The target was a response regulator from Hyalangium: MSGMSRTVLILEDDADIRAALSALLDDAGMTVAAAAHGLAGLELLERIDTPCLIFLDWLMPVMSGREFLECLRASPRTCTVPVVVMTAGESEPPPGIAAFLRKPFGISQVHELLARYCDRGHGESPWTDA

The starting binder was a nanobody, numbered here sequentially along its chain: QVQLQESGGGLVQPGGSLRLSCAASGSVSIGYFAGWYRQVPGKERELVATISKEGSTYFADSARGRFTISRGNAKNTVYLQMNNLKPEDTAVYYCWSLTPLGGLRFTWGQGTQVTVSS

The site combined helical target residues, including Leu39, Leu42, Glu43, Glu46, Glu67, Glu70, Cys71 and Ala74, with loop residues such as Val62, Met63 and Ser75. It therefore offered nonpolar surface alongside acidic side chains. The binder met it with all three CDR loops and part of its framework. All structures and binding changes here were computed from predicted interfaces, and none was measured. Each variant was built on the running best and compared with it.

Methionine in place of Trp96 and isoleucine in place of Leu104, both in the binder's CDR3, were predicted to strengthen binding greatly. Met96 lay against the target's Leu39, as tryptophan had. Ile104 kept leucine's contact with the target's Cys71 but not with Ser75, and the binder's Arg45 lost its salt bridge to the target's Glu43. These contacts did not explain the gain. Both replacements were carried forward.

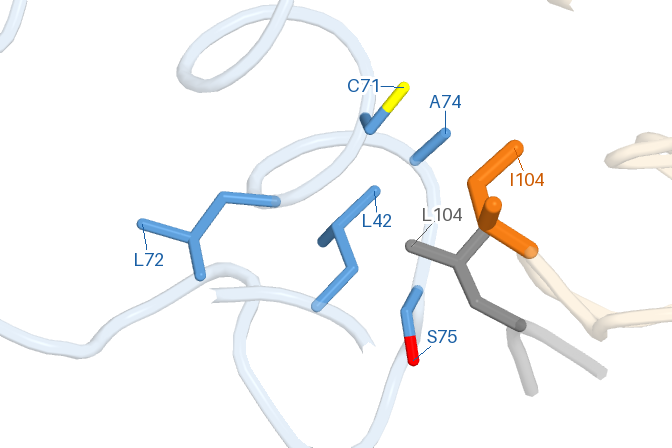
Isoleucine in place of Leu104 near the target's Cys71 and Ser75, with the old side chain gray, the new one orange and target residues blue. These views use one predicted model apiece and draw its polar contacts as dashes; only those that persist from model to model count as bonds in the text.

Against the running best, phenylalanine in place of Tyr58, glycine in place of Leu98 and tyrosine in place of Phe106 were predicted to make a far poorer binder. No reliable pose emerged. Phe106 had rested on the target's Leu39, Leu42, Glu43 and Glu46, where an added hydroxyl may have fitted badly. Glycine could also have loosened CDR3, and the causes could not be separated.

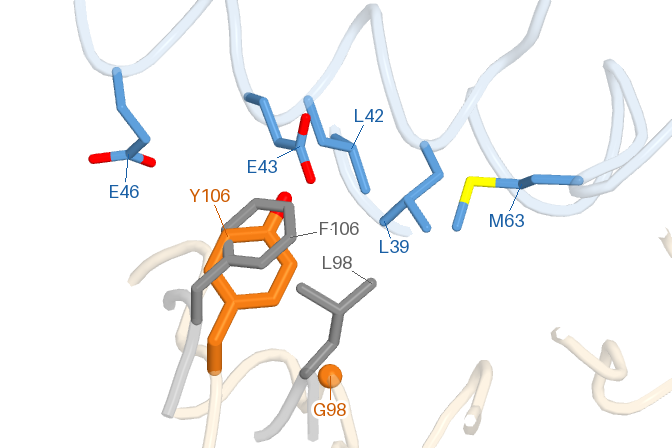
Tyrosine in place of Phe106 and glycine in place of Leu98, with the target's Leu39, Leu42, Glu43 and Glu46.

In the variant with threonine in place of Ser52 and phenylalanine in place of Tyr58, both in CDR2, the predicted hold on the target was weaker. Threonine grazed the target's Glu67 just as serine had, and the ring at 58 still met the target's Val62. The contacts left the loss unexplained.

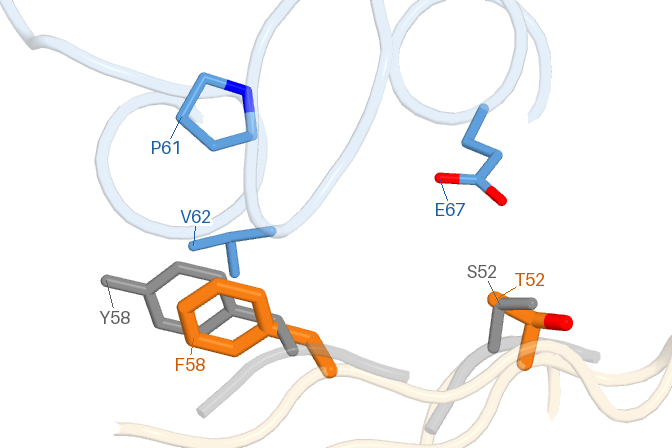
Phenylalanine in place of Tyr58 and threonine in place of Ser52, with the target's Pro61, Val62 and Glu67.

Carrying asparagine in place of both Tyr32 and Gly103, the binder was expected to bind more weakly than the running best. Tyr32, in CDR1, had covered the target's Cys71 and Ala74, whereas the smaller, polar asparagine made no lasting contact. Asn103 only brushed the target's Ser75 and Arg77. Uncovering the nonpolar patch was a plausible cost.

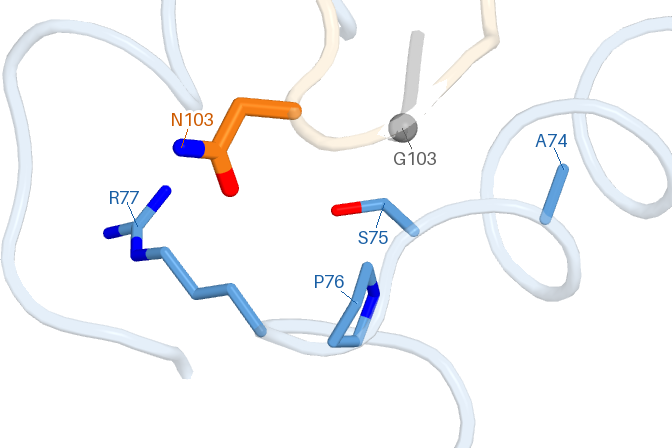
Asparagine in place of Gly103, with the target's Ala74, Ser75, Pro76 and Arg77.

As a variant of the running best, the design with arginine in place of Lys53 and asparagine in place of Tyr58 was a weaker binder in the model. Lys53 had formed a salt bridge with the target's Glu70, which arginine failed to keep despite its matching charge. Asn58 still touched the target's Val62, though with less nonpolar surface to offer. Either change could have mattered.

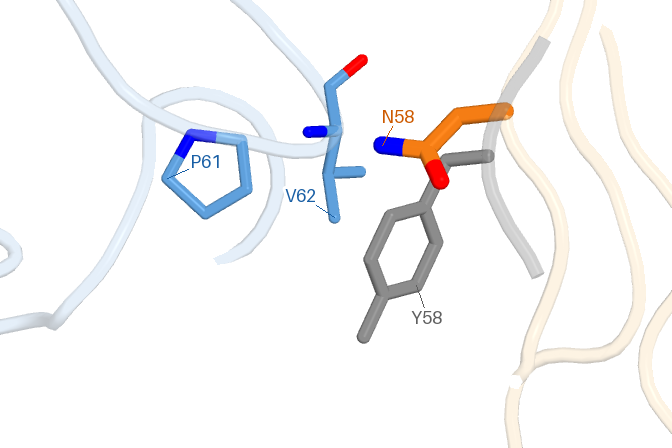
Asparagine in place of Tyr58, beside the target's Pro61 and Val62.

Introducing proline in place of Tyr32 and tyrosine in place of Leu101 lowered predicted binding. Tyr101 reached the target's Ala74, where leucine had made no steady contact, and the binder's Pro100 settled against the target's Cys71 and Ala74. Pro32, however, abandoned that patch. As with asparagine, losing the contact at 32 may have outweighed gains elsewhere.

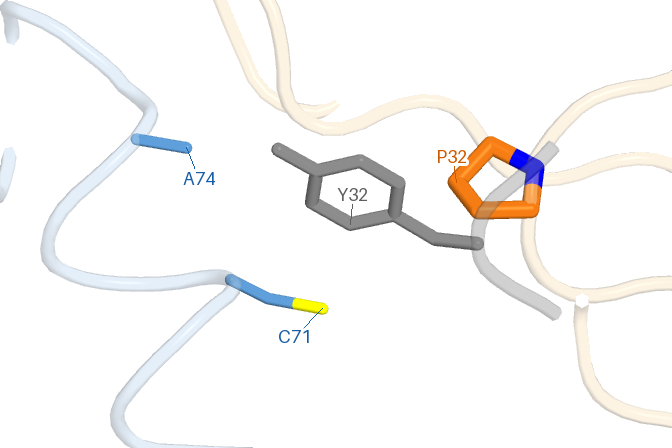
Proline in place of Tyr32, with the target's Cys71 and Ala74.

Methionine in place of Leu98 and tyrosine in place of Leu101 were predicted to strengthen binding. The flexible methionine nestled against the target's Leu42, which leucine had only skimmed. Tyr101 and Pro100 made the same contacts as in the preceding variant, but Tyr32 was now present and hydrogen-bonded to the target's Glu70. Fuller nonpolar coverage probably helped, although Ile104 left the target's Cys71. Both replacements were kept.

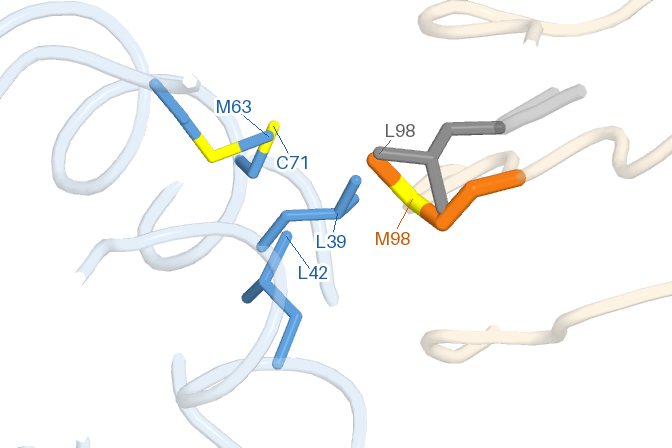
Methionine in place of Leu98, among the target's Leu39, Leu42, Met63 and Cys71.

Against the running best, histidine in place of Tyr32, valine in place of Phe33 and tyrosine in place of Met98 left a poorer predicted binder. His32 retained the target's Cys71 but lost the bond to Glu70, and Val33 scarcely reached the target's Met63. Tyr98 spanned the target's Leu42 and Cys71, while Ile104 lost its packing against the target's Leu42 and Ser75, perhaps crowded by the ring. A new salt bridge from the binder's Arg105 to the target's Glu46 did not rescue the variant.

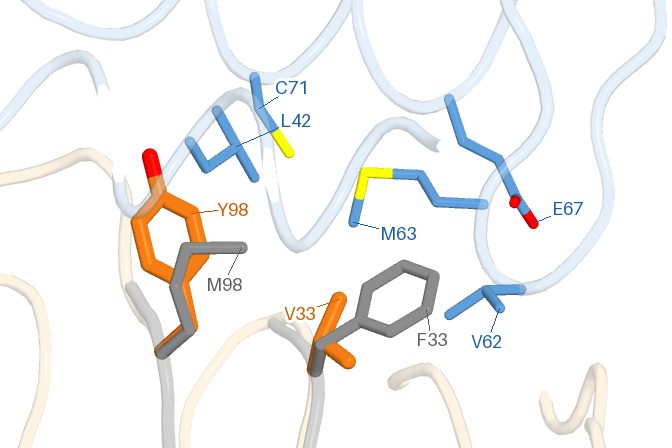
Tyrosine in place of Met98 and valine in place of Phe33, with the target's Leu42, Met63, Glu67 and Cys71.

With lysine in place of Gly102, tyrosine in place of Gly103 and methionine in place of Ile104, the modelled hold was much weaker. The complex could not be placed with confidence. The glycines had lain close to the target's Pro76, and Ile104 had made a backbone hydrogen bond to the target's Ser75. Glycine permits turns that other residues resist, so this stretch of CDR3 may have lost its shape.

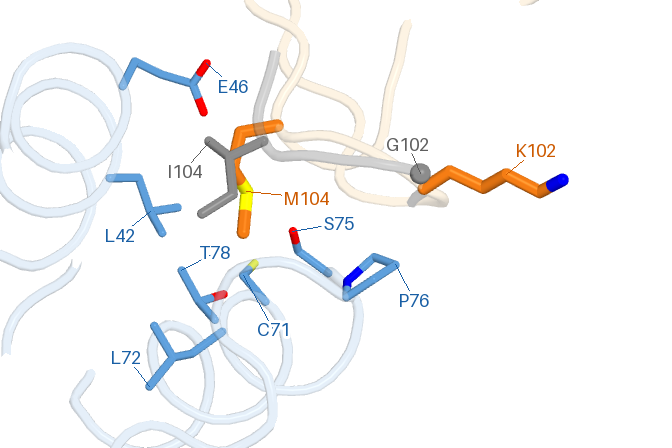
Methionine in place of Ile104 and lysine in place of Gly102, with the target's Leu42, Ser75 and Pro76.

Carrying aspartate in place of Glu54 and leucine in place of Ile104, the binder was predicted to be weaker. Leucine preserved the backbone bond and the contact with the target's Leu42, but its packing shifted from the target's Ser75 to Glu46. Asp54 sat near the target's Glu67, like charge against like, where glutamate had made no steady contact. Repulsion or a poorer fit could have been responsible.

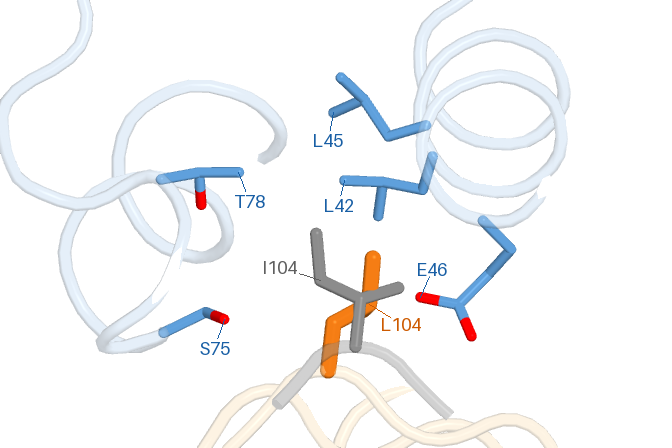
Leucine in place of Ile104, with the target's Leu42, Glu46 and Ser75.

The variant with aspartate in place of Gly31 and leucine in place of Phe33, both in CDR1, was a stronger predicted binder. Position 31 stayed clear of the target, and Leu33 only lightly touched the target's Leu39 and Met63, giving up phenylalanine's packing on Met63 and Glu67. The benefit may have been indirect: the binder's Leu47 gained contact with the target's Leu39, and the backbone at Pro100 bonded to the target's Ser75, although Tyr32 lost its hydrogen bond. Both replacements were carried forward.

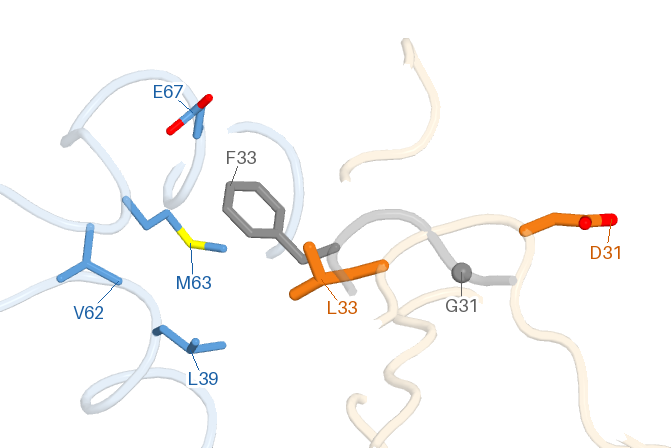
Leucine in place of Phe33 and aspartate in place of Gly31, with the target's Leu39, Met63 and Glu67.

Introducing glutamine in place of Lys53, phenylalanine in place of Tyr58 and methionine in place of Tyr101 sharply lowered predicted binding. Phe58 added the target's Pro61 to its contact with Val62, but Gln53 and Met101 had no stable partners. Tyrosine's contact with the target's Ala74 disappeared, as did the new contacts of Leu47 and Pro100. Weaker anchoring of CDR3 was one plausible cause.

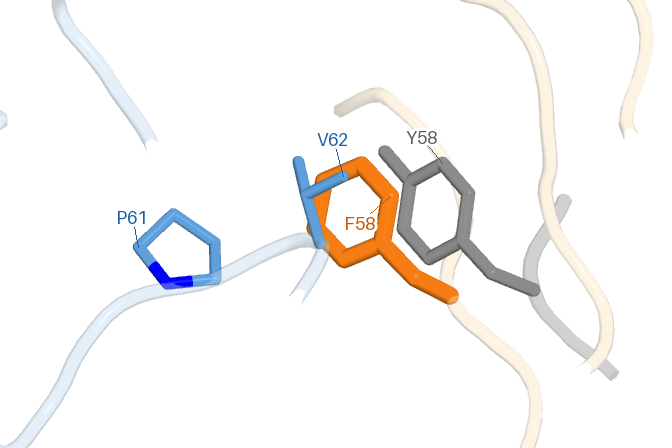
Phenylalanine in place of Tyr58, beside the target's Pro61 and Val62.

Lysine in place of Thr50, aspartate in place of Glu54 and serine in place of Thr99 were predicted to strengthen binding. Threonine at 50, in CDR2, had hardly reached the target. Lysine lay along the target's Val62 and Met63, hydrogen-bonded to the Val62 backbone and formed a salt bridge with Glu67. The binder's Ser52 also bonded to that glutamate. Positions 54 and 99 made no steady contact, so lysine was the likeliest contributor, though it was not tested alone. All three were kept.

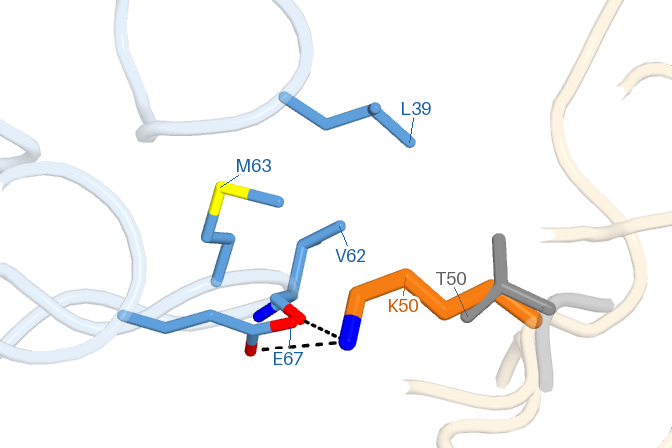
Lysine in place of Thr50, with the target's Val62, Met63 and Glu67.

Against the running best, arginine in place of Ser52 and serine in place of Tyr58 gave a much poorer predicted binder. No trustworthy pose was found. Ser52 had bonded to the target's Glu67, and Tyr58 had covered the target's Val62. Arginine may have been too bulky despite its complementary charge, and serine too small to replace a ring.

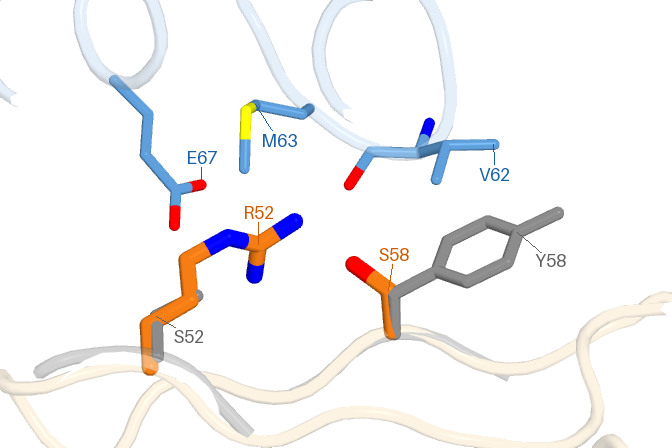
Arginine in place of Ser52 and serine in place of Tyr58, laid onto the earlier design's pose near the target's Val62, Met63 and Glu67.

In the variant with phenylalanine in place of Tyr32, tyrosine in place of Lys50 and leucine in place of Gly103, the computed hold was weaker. Phe32 stayed on the target's Cys71, and Leu103 reached the target's Arg77. Tyr50 kept the bond to the target's Val62 backbone but could not supply a salt bridge. Ser52 also released the target's Glu67, and Pro100 and Tyr101 each lost a contact. Leaving that glutamate unpaired probably contributed.

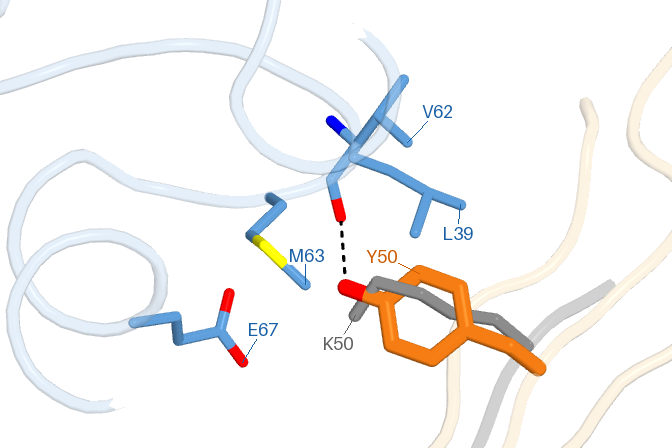
Tyrosine in place of Lys50, with the target's Leu39, Val62, Met63 and Glu67.

Carrying leucine in place of Tyr32 and glutamine in place of Lys50, the binder was expected to be far weaker. Leu32 covered the target's Cys71 and Ala74, but neutral Gln50 kept only the bond to the target's Val62 backbone, losing both packing and salt bridge. Asp54 now lay near the like-charged target Glu67, and Ile104 lost its backbone bond. Both replacements of Lys50 thus suggested that the backbone hydrogen bond alone was insufficient, although neither was isolated.

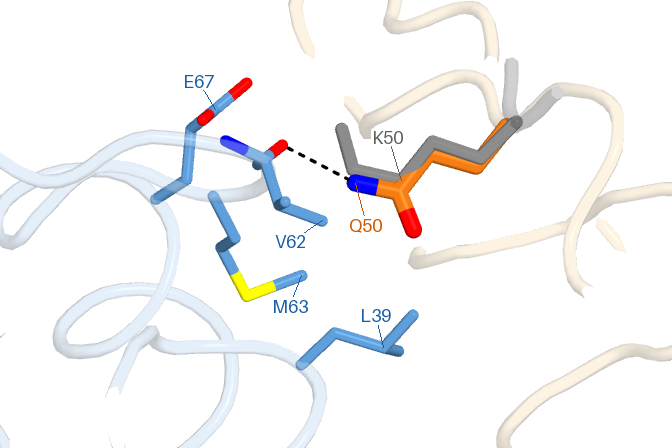
Glutamine in place of Lys50, with the target's Val62, Met63 and Glu67.

The best design overall carried Asp31, Leu33, Lys50, Asp54, Met96, Met98, Ser99, Tyr101 and Ile104. Its interface was confidently modelled, and it was predicted to bind far better than the start: QVQLQESGGGLVQPGGSLRLSCAASGSVSIDYLAGWYRQVPGKERELVAKISKDGSTYFADSARGRFTISRGNAKNTVYLQMNNLKPEDTAVYYCMSMSPYGGIRFTWGQGTQVTVSS

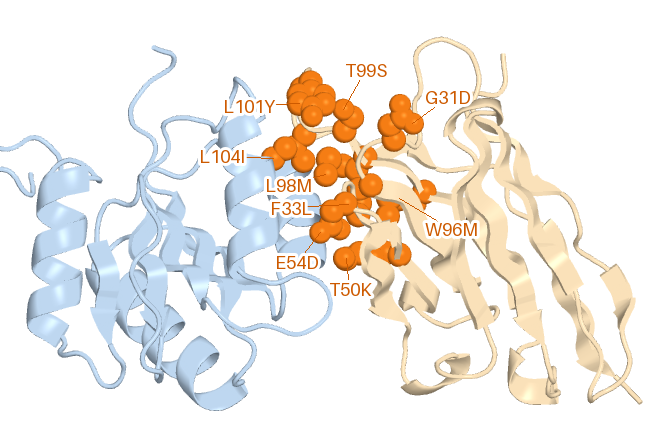
The whole final complex, with the target pale blue, the binder pale orange and the side chains that differ from the start as orange spheres.

The predictions favored nonpolar coverage of this target, secured by a few polar bonds. In CDR3, that meant phenylalanine at 106 across the target's Leu39, Leu42, Glu43 and Glu46, isoleucine at 104 against Leu42 and Ser75, and proline at 100 with tyrosine at 101 around Ala74. The binder's backbone at 100 and 104 bonded to the target's Ser75. Tyrosines at 32 and 58 covered the target's Cys71 and Val62, while framework Leu47 and Tyr37 met the target's Leu39 and Glu43. The target's Glu67 was best served by a long, positive lysine at 50 beside a small serine at 52.

The predictions disfavored variants that removed the charge at 50, enlarged the glycines at 102 and 103, replaced Tyr32 or Tyr58, or brought an acid close to the target's Glu67. Because the replacements always came in groups, these preferences remained inferences about individual positions.